# A minibinder on the helix and strand surface of a DUF4406 protein

The binder covers a patch near the C-terminus of a DUF4406 domain-containing protein from Bacteroidales, where a helix, a strand and nearby loops present hydrophobic side chains and exposed backbone. All structures and outcomes here are computed predictions, plausible but untested by experiment.

Target sequence: MKRAYISIPISGEDYNSQRDHATAIASKLKKQGYDVVTPFDIVKSVTTPYNEAMGKCVAGLLECEMIYLCKGWRNSKGCSAELQVALVYGLEVMIE

Starting binder: MNEFLTRIMNEFGKFVQKGDEENAKKVLEYLKKKKKELAKSEEEIEMFEDVIDFFEVQIKLMQ

Predicted structure:
């Protein structure tokens, strides 16, 4: 079973809206046979410092075979960094 | 899911992984041409531009 990481902008966005969006995408990918990891699964506390959250998400991403890029990814520092890691490590890319 | 942009990103990624700058540039030029044909709405245009901008940065990094 391939593992997918959902790369979604969170900083500067409505937290609950982005969590709901990631959840909806995760449901669709699970139906397609993916084991899905979201930033919200990895970092549970909204008070987690950004650098700690980012480090944990990159570690989670590197356990995956595919990155799913959600809309708005280009203007998100987190998503842009995650995509760069995915390209360097040869992960498959899906674009919303 | 955007199937076209998904395929083009993965094709580009393969050339970047190989260090094949010439073919990575060809994929970028193809994407620019396809933007003119396929991107109709402002949202679609922005999605194509986001990928184009990303590819341009990656090609510069290969140099």
């Amino acid at each position: 079973m391939k593992r997918a990481y959902i790369s979604i902008p969170i900083s500067g966005e409505d937290y609950n809206s982005q969590r709901d969006h990631a959840t909806a995408i995760a449901s669709k990918l699970k139906k397609q046979g993916y084991d899905v990891v979201t930033p919200f699964d990895i970092v549970k506390s909204v008070t987690t410092p950004y650098n700690e959250a980012m480090g944990k998400c990159v570690a989670g991403l590197l356990e995956c075979e595919m990155i799913y890029l959600c809309k708005g990814w280009r203007n998100s520092k987190g998503c842009s960094a995650e995509l760069q890691v995915a390209l360097v490590y040869g992960l498959e890319v899906m674009i919303e | 899911m955007n199937e076209f942009l998904t395929r083009i990103m993965n094709e580009f990624g393969k050339f970047v992984q190989k260090g094949d700058e010439e073919n990575a540039k060809k994929v970028l030029e193809y994407l620019k041409k396809k933007k003119k044909e396929l991107a109709k709405s402002e949202e679609e245009i922005e999605m194509f531009e986001d990928v184009i901008d990303f590819f341009e940065v990656q090609i510069k990094l290969m140099q």

The binder has 63 residues, and every residue mentioned with a higher number is the target's. Each round makes one or two swaps in the parent, the best design so far.

## The binder's first and third helices against the target

Round 1 puts methionine in place of Gln58, which hydrogen-bonds to target Gln84 and rests on Leu87. The thing to know is that this swap weakens the predicted interaction. Methionine still touches Gln84 but loses the hydrogen bond and Leu87, which probably explains the cost.

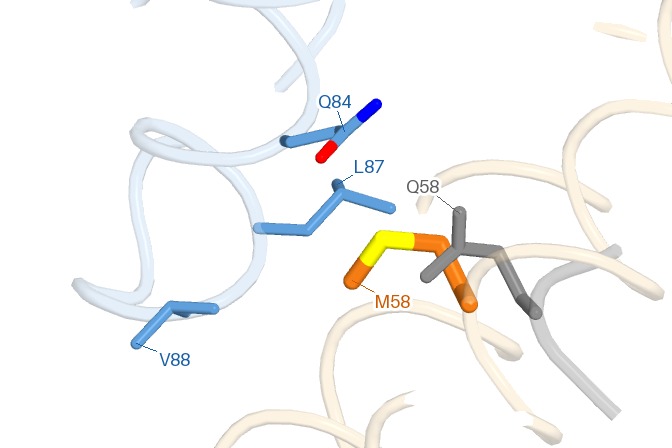
Methionine (orange) in place of Gln58 (gray), with target Gln84, Leu87 and Val88 in blue. In every panel, a dashed line is a polar contact in that particular model; a bond that most other predictions lack is treated as absent in the text.

Round 2 puts phenylalanine in place of Thr6 and isoleucine in place of Val51. Thr6, in the first helix, lies against target Met94 and hydrogen-bonds to the Ile95 backbone; Val51, in the third, grazes Trp73 and Ile95. Binding-wise, the variant is predicted to be badly impaired. No reliable pose emerges. Phenylalanine cannot make threonine's bond, but either swap could be responsible.

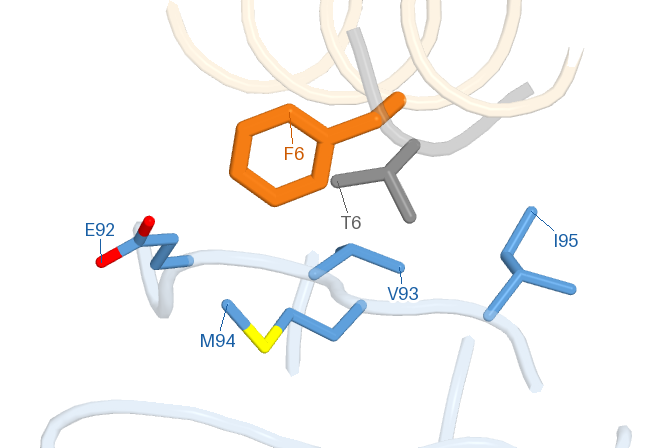
Phenylalanine in place of Thr6, beside target Glu92 through Ile95.

Round 3 tries threonine in place of Leu5, which brushes target Ile95, and tyrosine in place of Gln17, which hydrogen-bonds to the backbone of Leu87 and Val88 and touches Gly90. The predicted change in binding is a decrease. Thr5 meets Ile95, while Tyr17 lies on Tyr89 and Gly90 without the backbone bonds. Their loss may matter, as may that of the salt bridge from binder Glu43 to target Lys71.

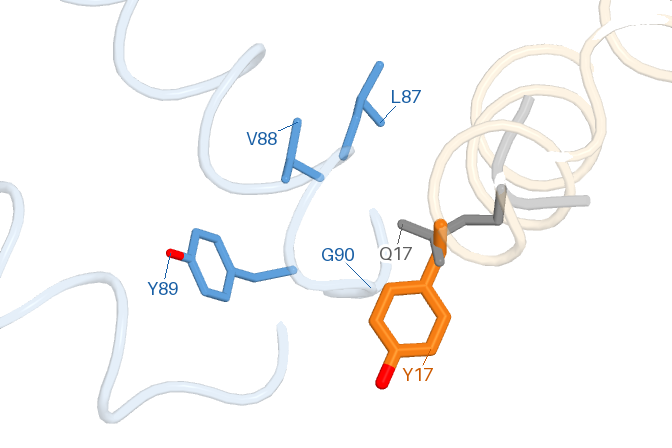
Tyrosine in place of Gln17, beside target Leu87 through Gly90.

Round 4 puts serine in place of Thr6, the residue on target Met94 and the Ile95 backbone. This yields a binder modelled to grip more firmly, and it becomes the parent. Serine keeps the hydrogen bond and gives up Met94, suggesting that the hydroxyl is what counts and sits more easily against the strand without threonine's methyl.

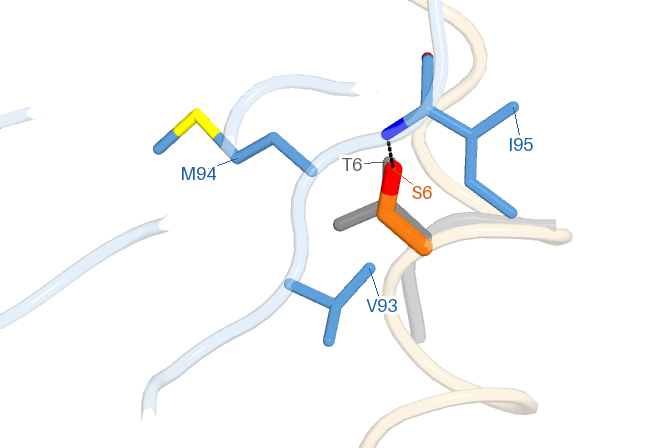
Serine in place of Thr6, beside target Val93, Met94 and Ile95.

Round 5 tries methionine in place of Gln58, the partner of target Gln84 and Leu87, now with Ser6 present. Given this swap, binding is expected to fall far short of the parent's. Again methionine touches only Gln84, and binder Gln17 loses its bond to Leu87. The amide at 58 probably helps hold the binder in register along the target helix.

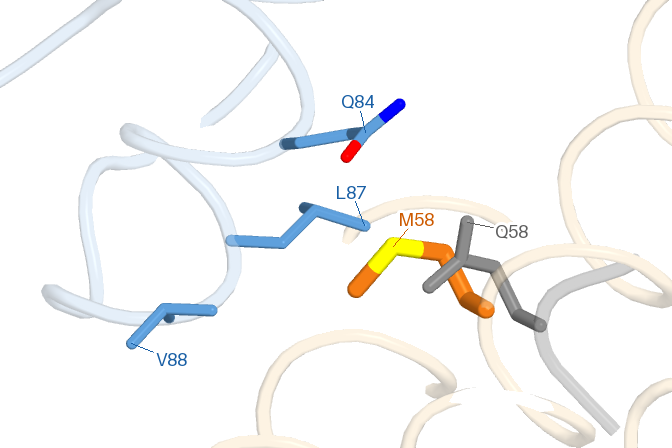
Methionine in place of Gln58, beside target Gln84, Leu87 and Val88.

## Along the target strand

Round 6 puts alanine in place of Leu5, which only skims target Ile95. What matters here is that the predicted interaction weakens sharply. Ala5 actually settles against Ile95, so the contacts do not explain the loss.

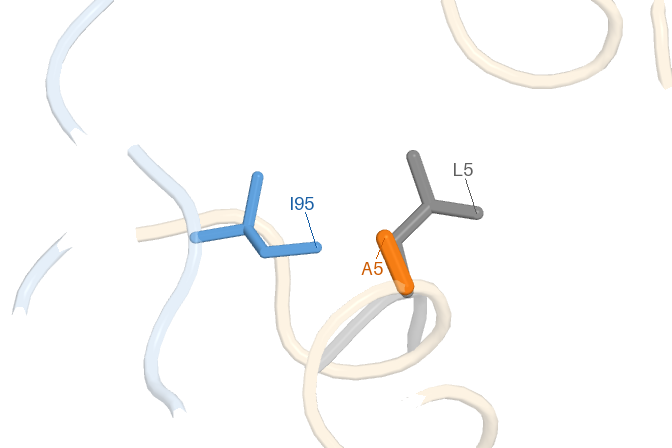
Alanine in place of Leu5, beside target Ile95.

Round 7 puts isoleucine in place of Asn10, which touches target Val93 and hydrogen-bonds to its backbone. In predicted binding, the variant is severely impaired. Isoleucine keeps the touch but not the bond, and binder Asn2 and Met9 lose their hold on Ile95. The strand's exposed backbone seems to need a polar partner here.

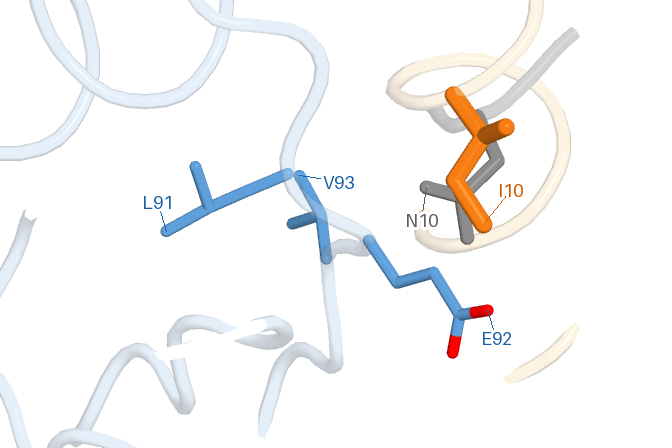
Isoleucine in place of Asn10, beside target Leu91, Glu92 and Val93.

## The Trp73 patch and its rim

Round 8 combines leucine in place of Gln17, which bonds to the target backbone at Leu87 and Val88, with tyrosine in place of Asp50, which leans on Trp73 and Arg74. The computed effect on binding is a large decrease. The binder cannot be placed with confidence. Leucine has no side-chain donor and tyrosine may crowd the target loop, but the effects are not separable.

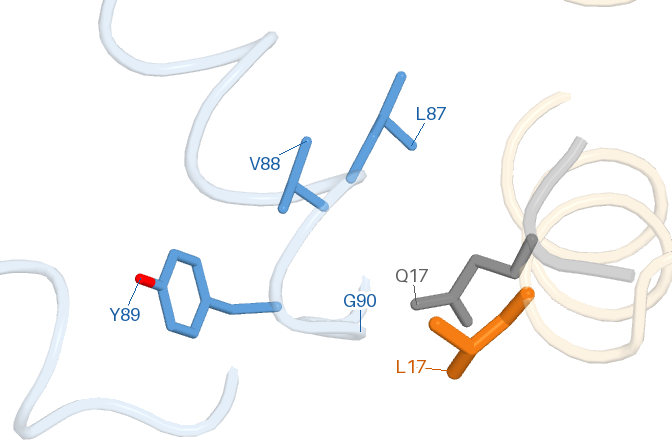
Leucine in place of Gln17, beside target Leu87 through Gly90.

Round 9 puts tryptophan in place of Met9, which nestles against target Val93 and Ile95, and aspartate in place of Gln58, which meets Gln84 and Leu87. The pair yields a binder predicted to grip far less firmly. Its pose is uncertain; the indole may be too bulky, the aspartate too short, or both.

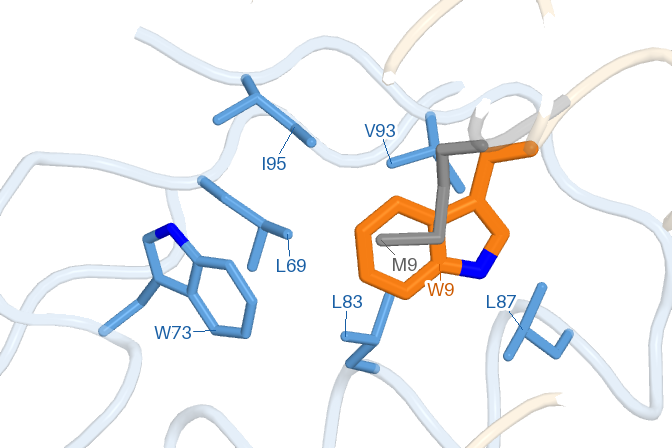
Tryptophan in place of Met9, among target Leu69, Trp73, Leu83, Leu87, Val93 and Ile95.

Round 10 puts phenylalanine in place of Val51, which in this parent rests on target Trp73. With this swap, the variant is expected to bind far less well. The ring reaches Leu69, Trp73 and Ile95, but binder Met9 loses Ile95, and Asn2 trades its backbone bond with Ile95 for contacts with Glu96. The extra bulk apparently displaces its neighbours.

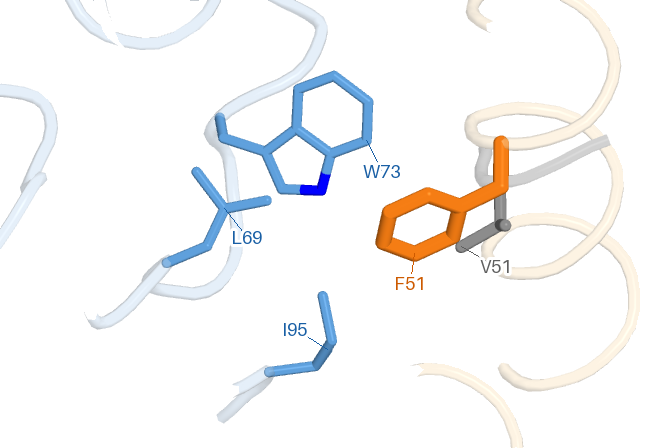
Phenylalanine in place of Val51, beside target Leu69, Trp73 and Ile95.

Round 11 puts arginine in place of both Asn2, whose backbone pairs with that of target Ile95, and Gln17, which bonds to Leu87 and Val88. The point to note is that the modelled interaction weakens. Arg2 lies against Glu96 without the backbone pairing, and binder Met9 loses Ile95. Arg17 keeps the Leu87 bond and touches Val88 and Gly90. Loosening at the strand may be the cause, though neither swap is tested alone.

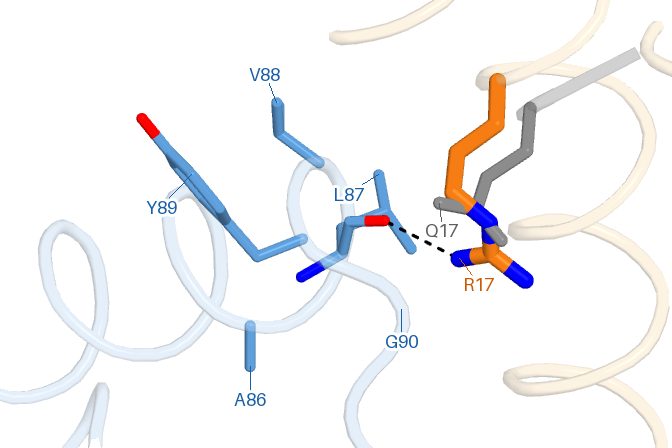
Arginine in place of Gln17, beside target Ala86 through Gly90.

Round 12 puts phenylalanine in place of Leu5, at the fringe of target Ile95, and leucine in place of Phe54, which spans Trp73, Leu83 and Leu87. As for binding, the variant is predicted to be much impaired. Phe5 still hardly reaches Ile95, Leu54 touches only Gln84, and binder Gln17 loses both backbone bonds. Uncovering the hydrophobic patch is a likely cost, though the Leu5 swap may contribute.

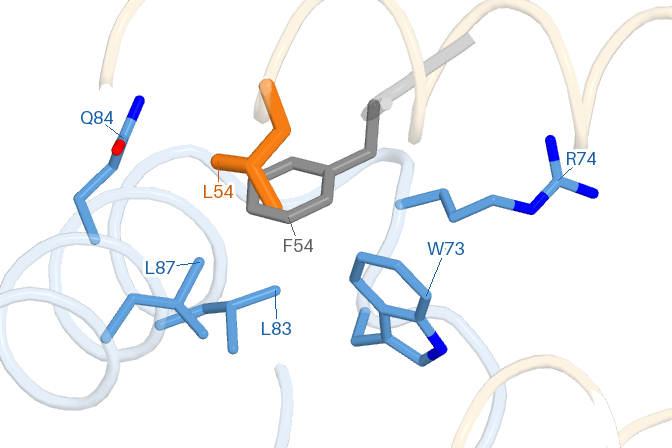
Leucine in place of Phe54, among target Trp73, Arg74, Leu83, Gln84 and Leu87.

Round 13 tries lysine in place of Met1, which grazes target Tyr68 and Met94 through Glu96, and glutamine in place of Phe54, the ring on Trp73, Leu83 and Leu87. The predicted change in binding is a steep drop. There is no trustworthy pose to inspect. A polar amide should suit that patch poorly, but the lysine cannot be cleared of blame.

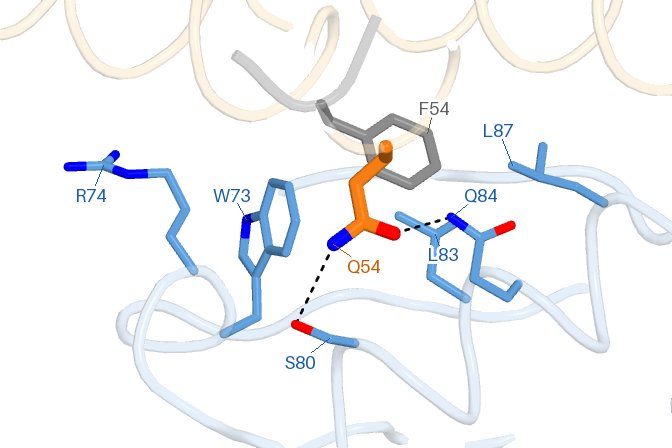
Glutamine in place of Phe54, among target Trp73, Arg74, Ser80, Leu83, Gln84 and Leu87.

## From the end of the target helix to the strand

Round 14 puts arginine in place of Gln17, bonded to the target backbone at Leu87 and Val88, and aspartate in place of Glu43, the salt-bridge partner of Lys71. Together they yield a binder predicted to grip more firmly, and both are carried forward. Arg17 bonds to the Leu87 backbone and lies on Gly90, while Asp43 makes no lasting target contact. A positive charge may suit the carbonyls at a helix's end. However, Arg17 also appears in the losing round 11, so neither swap earns sole credit.

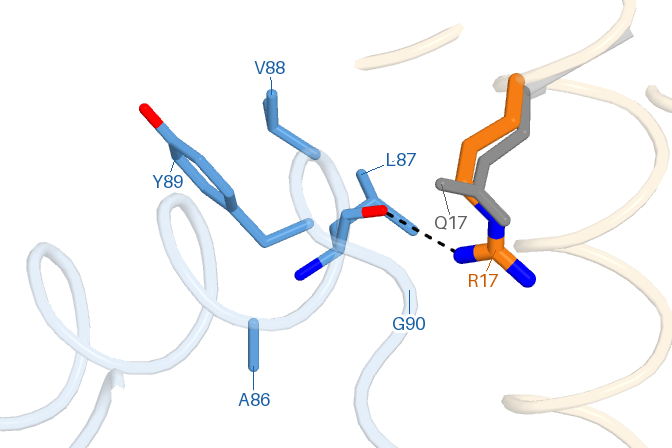
Arginine in place of Gln17, with target Ala86, Leu87, Val88, Tyr89 and Gly90.

Round 15 puts leucine in place of Met9, which sits on target Val93 and Ile95. Given this swap, binding is expected to fall well below the new parent's. Leucine touches the same two residues, but binder Gln58 comes off Leu87. The contacts explain little; perhaps an unbranched, flexible chain fits better.

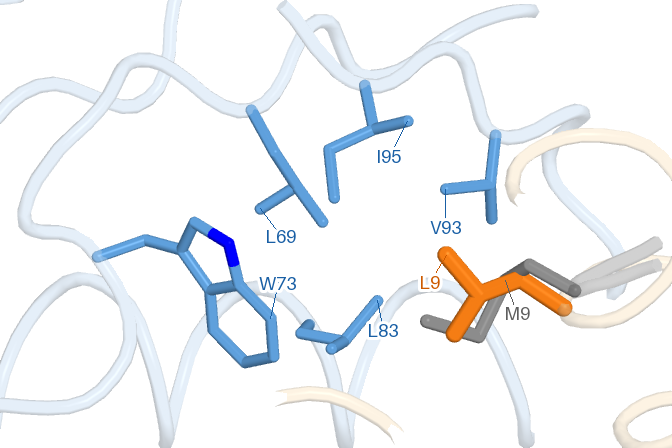
Leucine in place of Met9, among target Leu69, Trp73, Leu83, Val93 and Ile95.

Round 16 puts leucine in place of Met1, now just brushing target Tyr68, Ile95 and Glu96. The upshot is a weaker predicted interaction. Leu1 finds no steady contact and binder Val51 loses Trp73, although Asp50 gains a salt bridge with Arg74. These mixed shifts offer no clear cause.

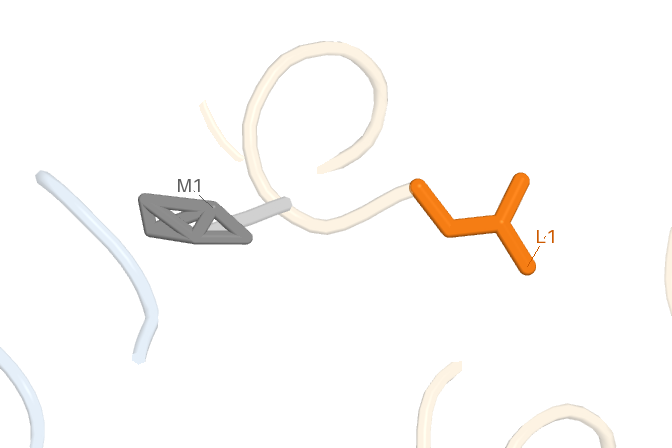
Leucine in place of Met1, with the old binder laid onto the new pose and no target residue near enough to draw.

Round 17 puts tyrosine in place of Asn10, the hydrogen-bond partner of the target's Val93 backbone. Binding-wise, the prediction is a heavy impairment. Tyrosine leaves Val93 and rests on Glu92. As with isoleucine, the missing backbone bond is the likely reason.

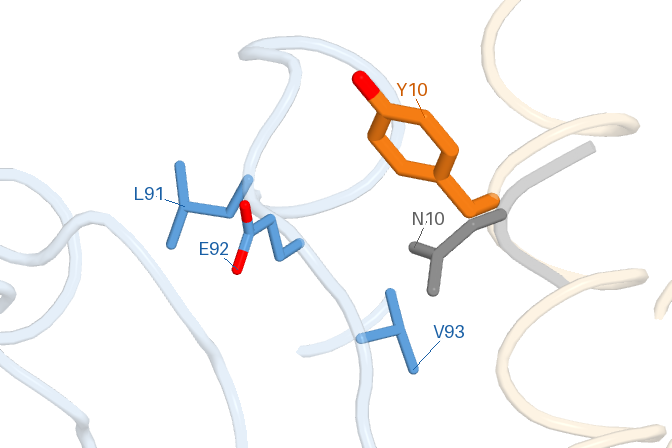
Tyrosine in place of Asn10, beside target Leu91, Glu92 and Val93.

## The whole interface

The best design comes from round 14 and carries Ser6, Arg17 and Asp43. It is predicted to bind far better than the start, with a confidently modelled interface.

Final binder: MNEFLSRIMNEFGKFVRKGDEENAKKVLEYLKKKKKELAKSEDEIEMFEDVIDFFEVQIKLMQ

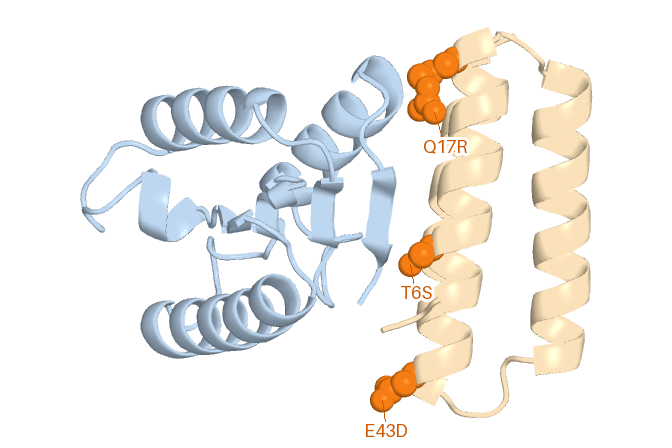
The final complex, with the target pale blue, the binder pale orange and side chains that differ from the start as orange spheres.

The predictions favor a hydrophobic centre flanked by hydrogen bonds, mostly to target backbone. In the centre, they favor flexible Met9 on target Val93 and Ile95, compact Val51 on Trp73, and aromatic Phe54 across Trp73, Leu83 and Leu87, with Asp50 alongside at Trp73 and Arg74. Along the strand, they favor the Asn2 backbone and a small hydroxyl at position 6 bonded to Ile95, plus the Asn10 amide bonded to Val93. On the target helix, they favor Gln58 against Gln84 and a long hydrogen-bond donor at 17, best seen as arginine together with Asp43.

The swaps to avoid are those that trade these polar anchors for hydrophobic or aromatic side chains, put a large ring at 51, or branch the chain at 9. Met1 and Leu5 also look worth keeping, however lightly they touch the target.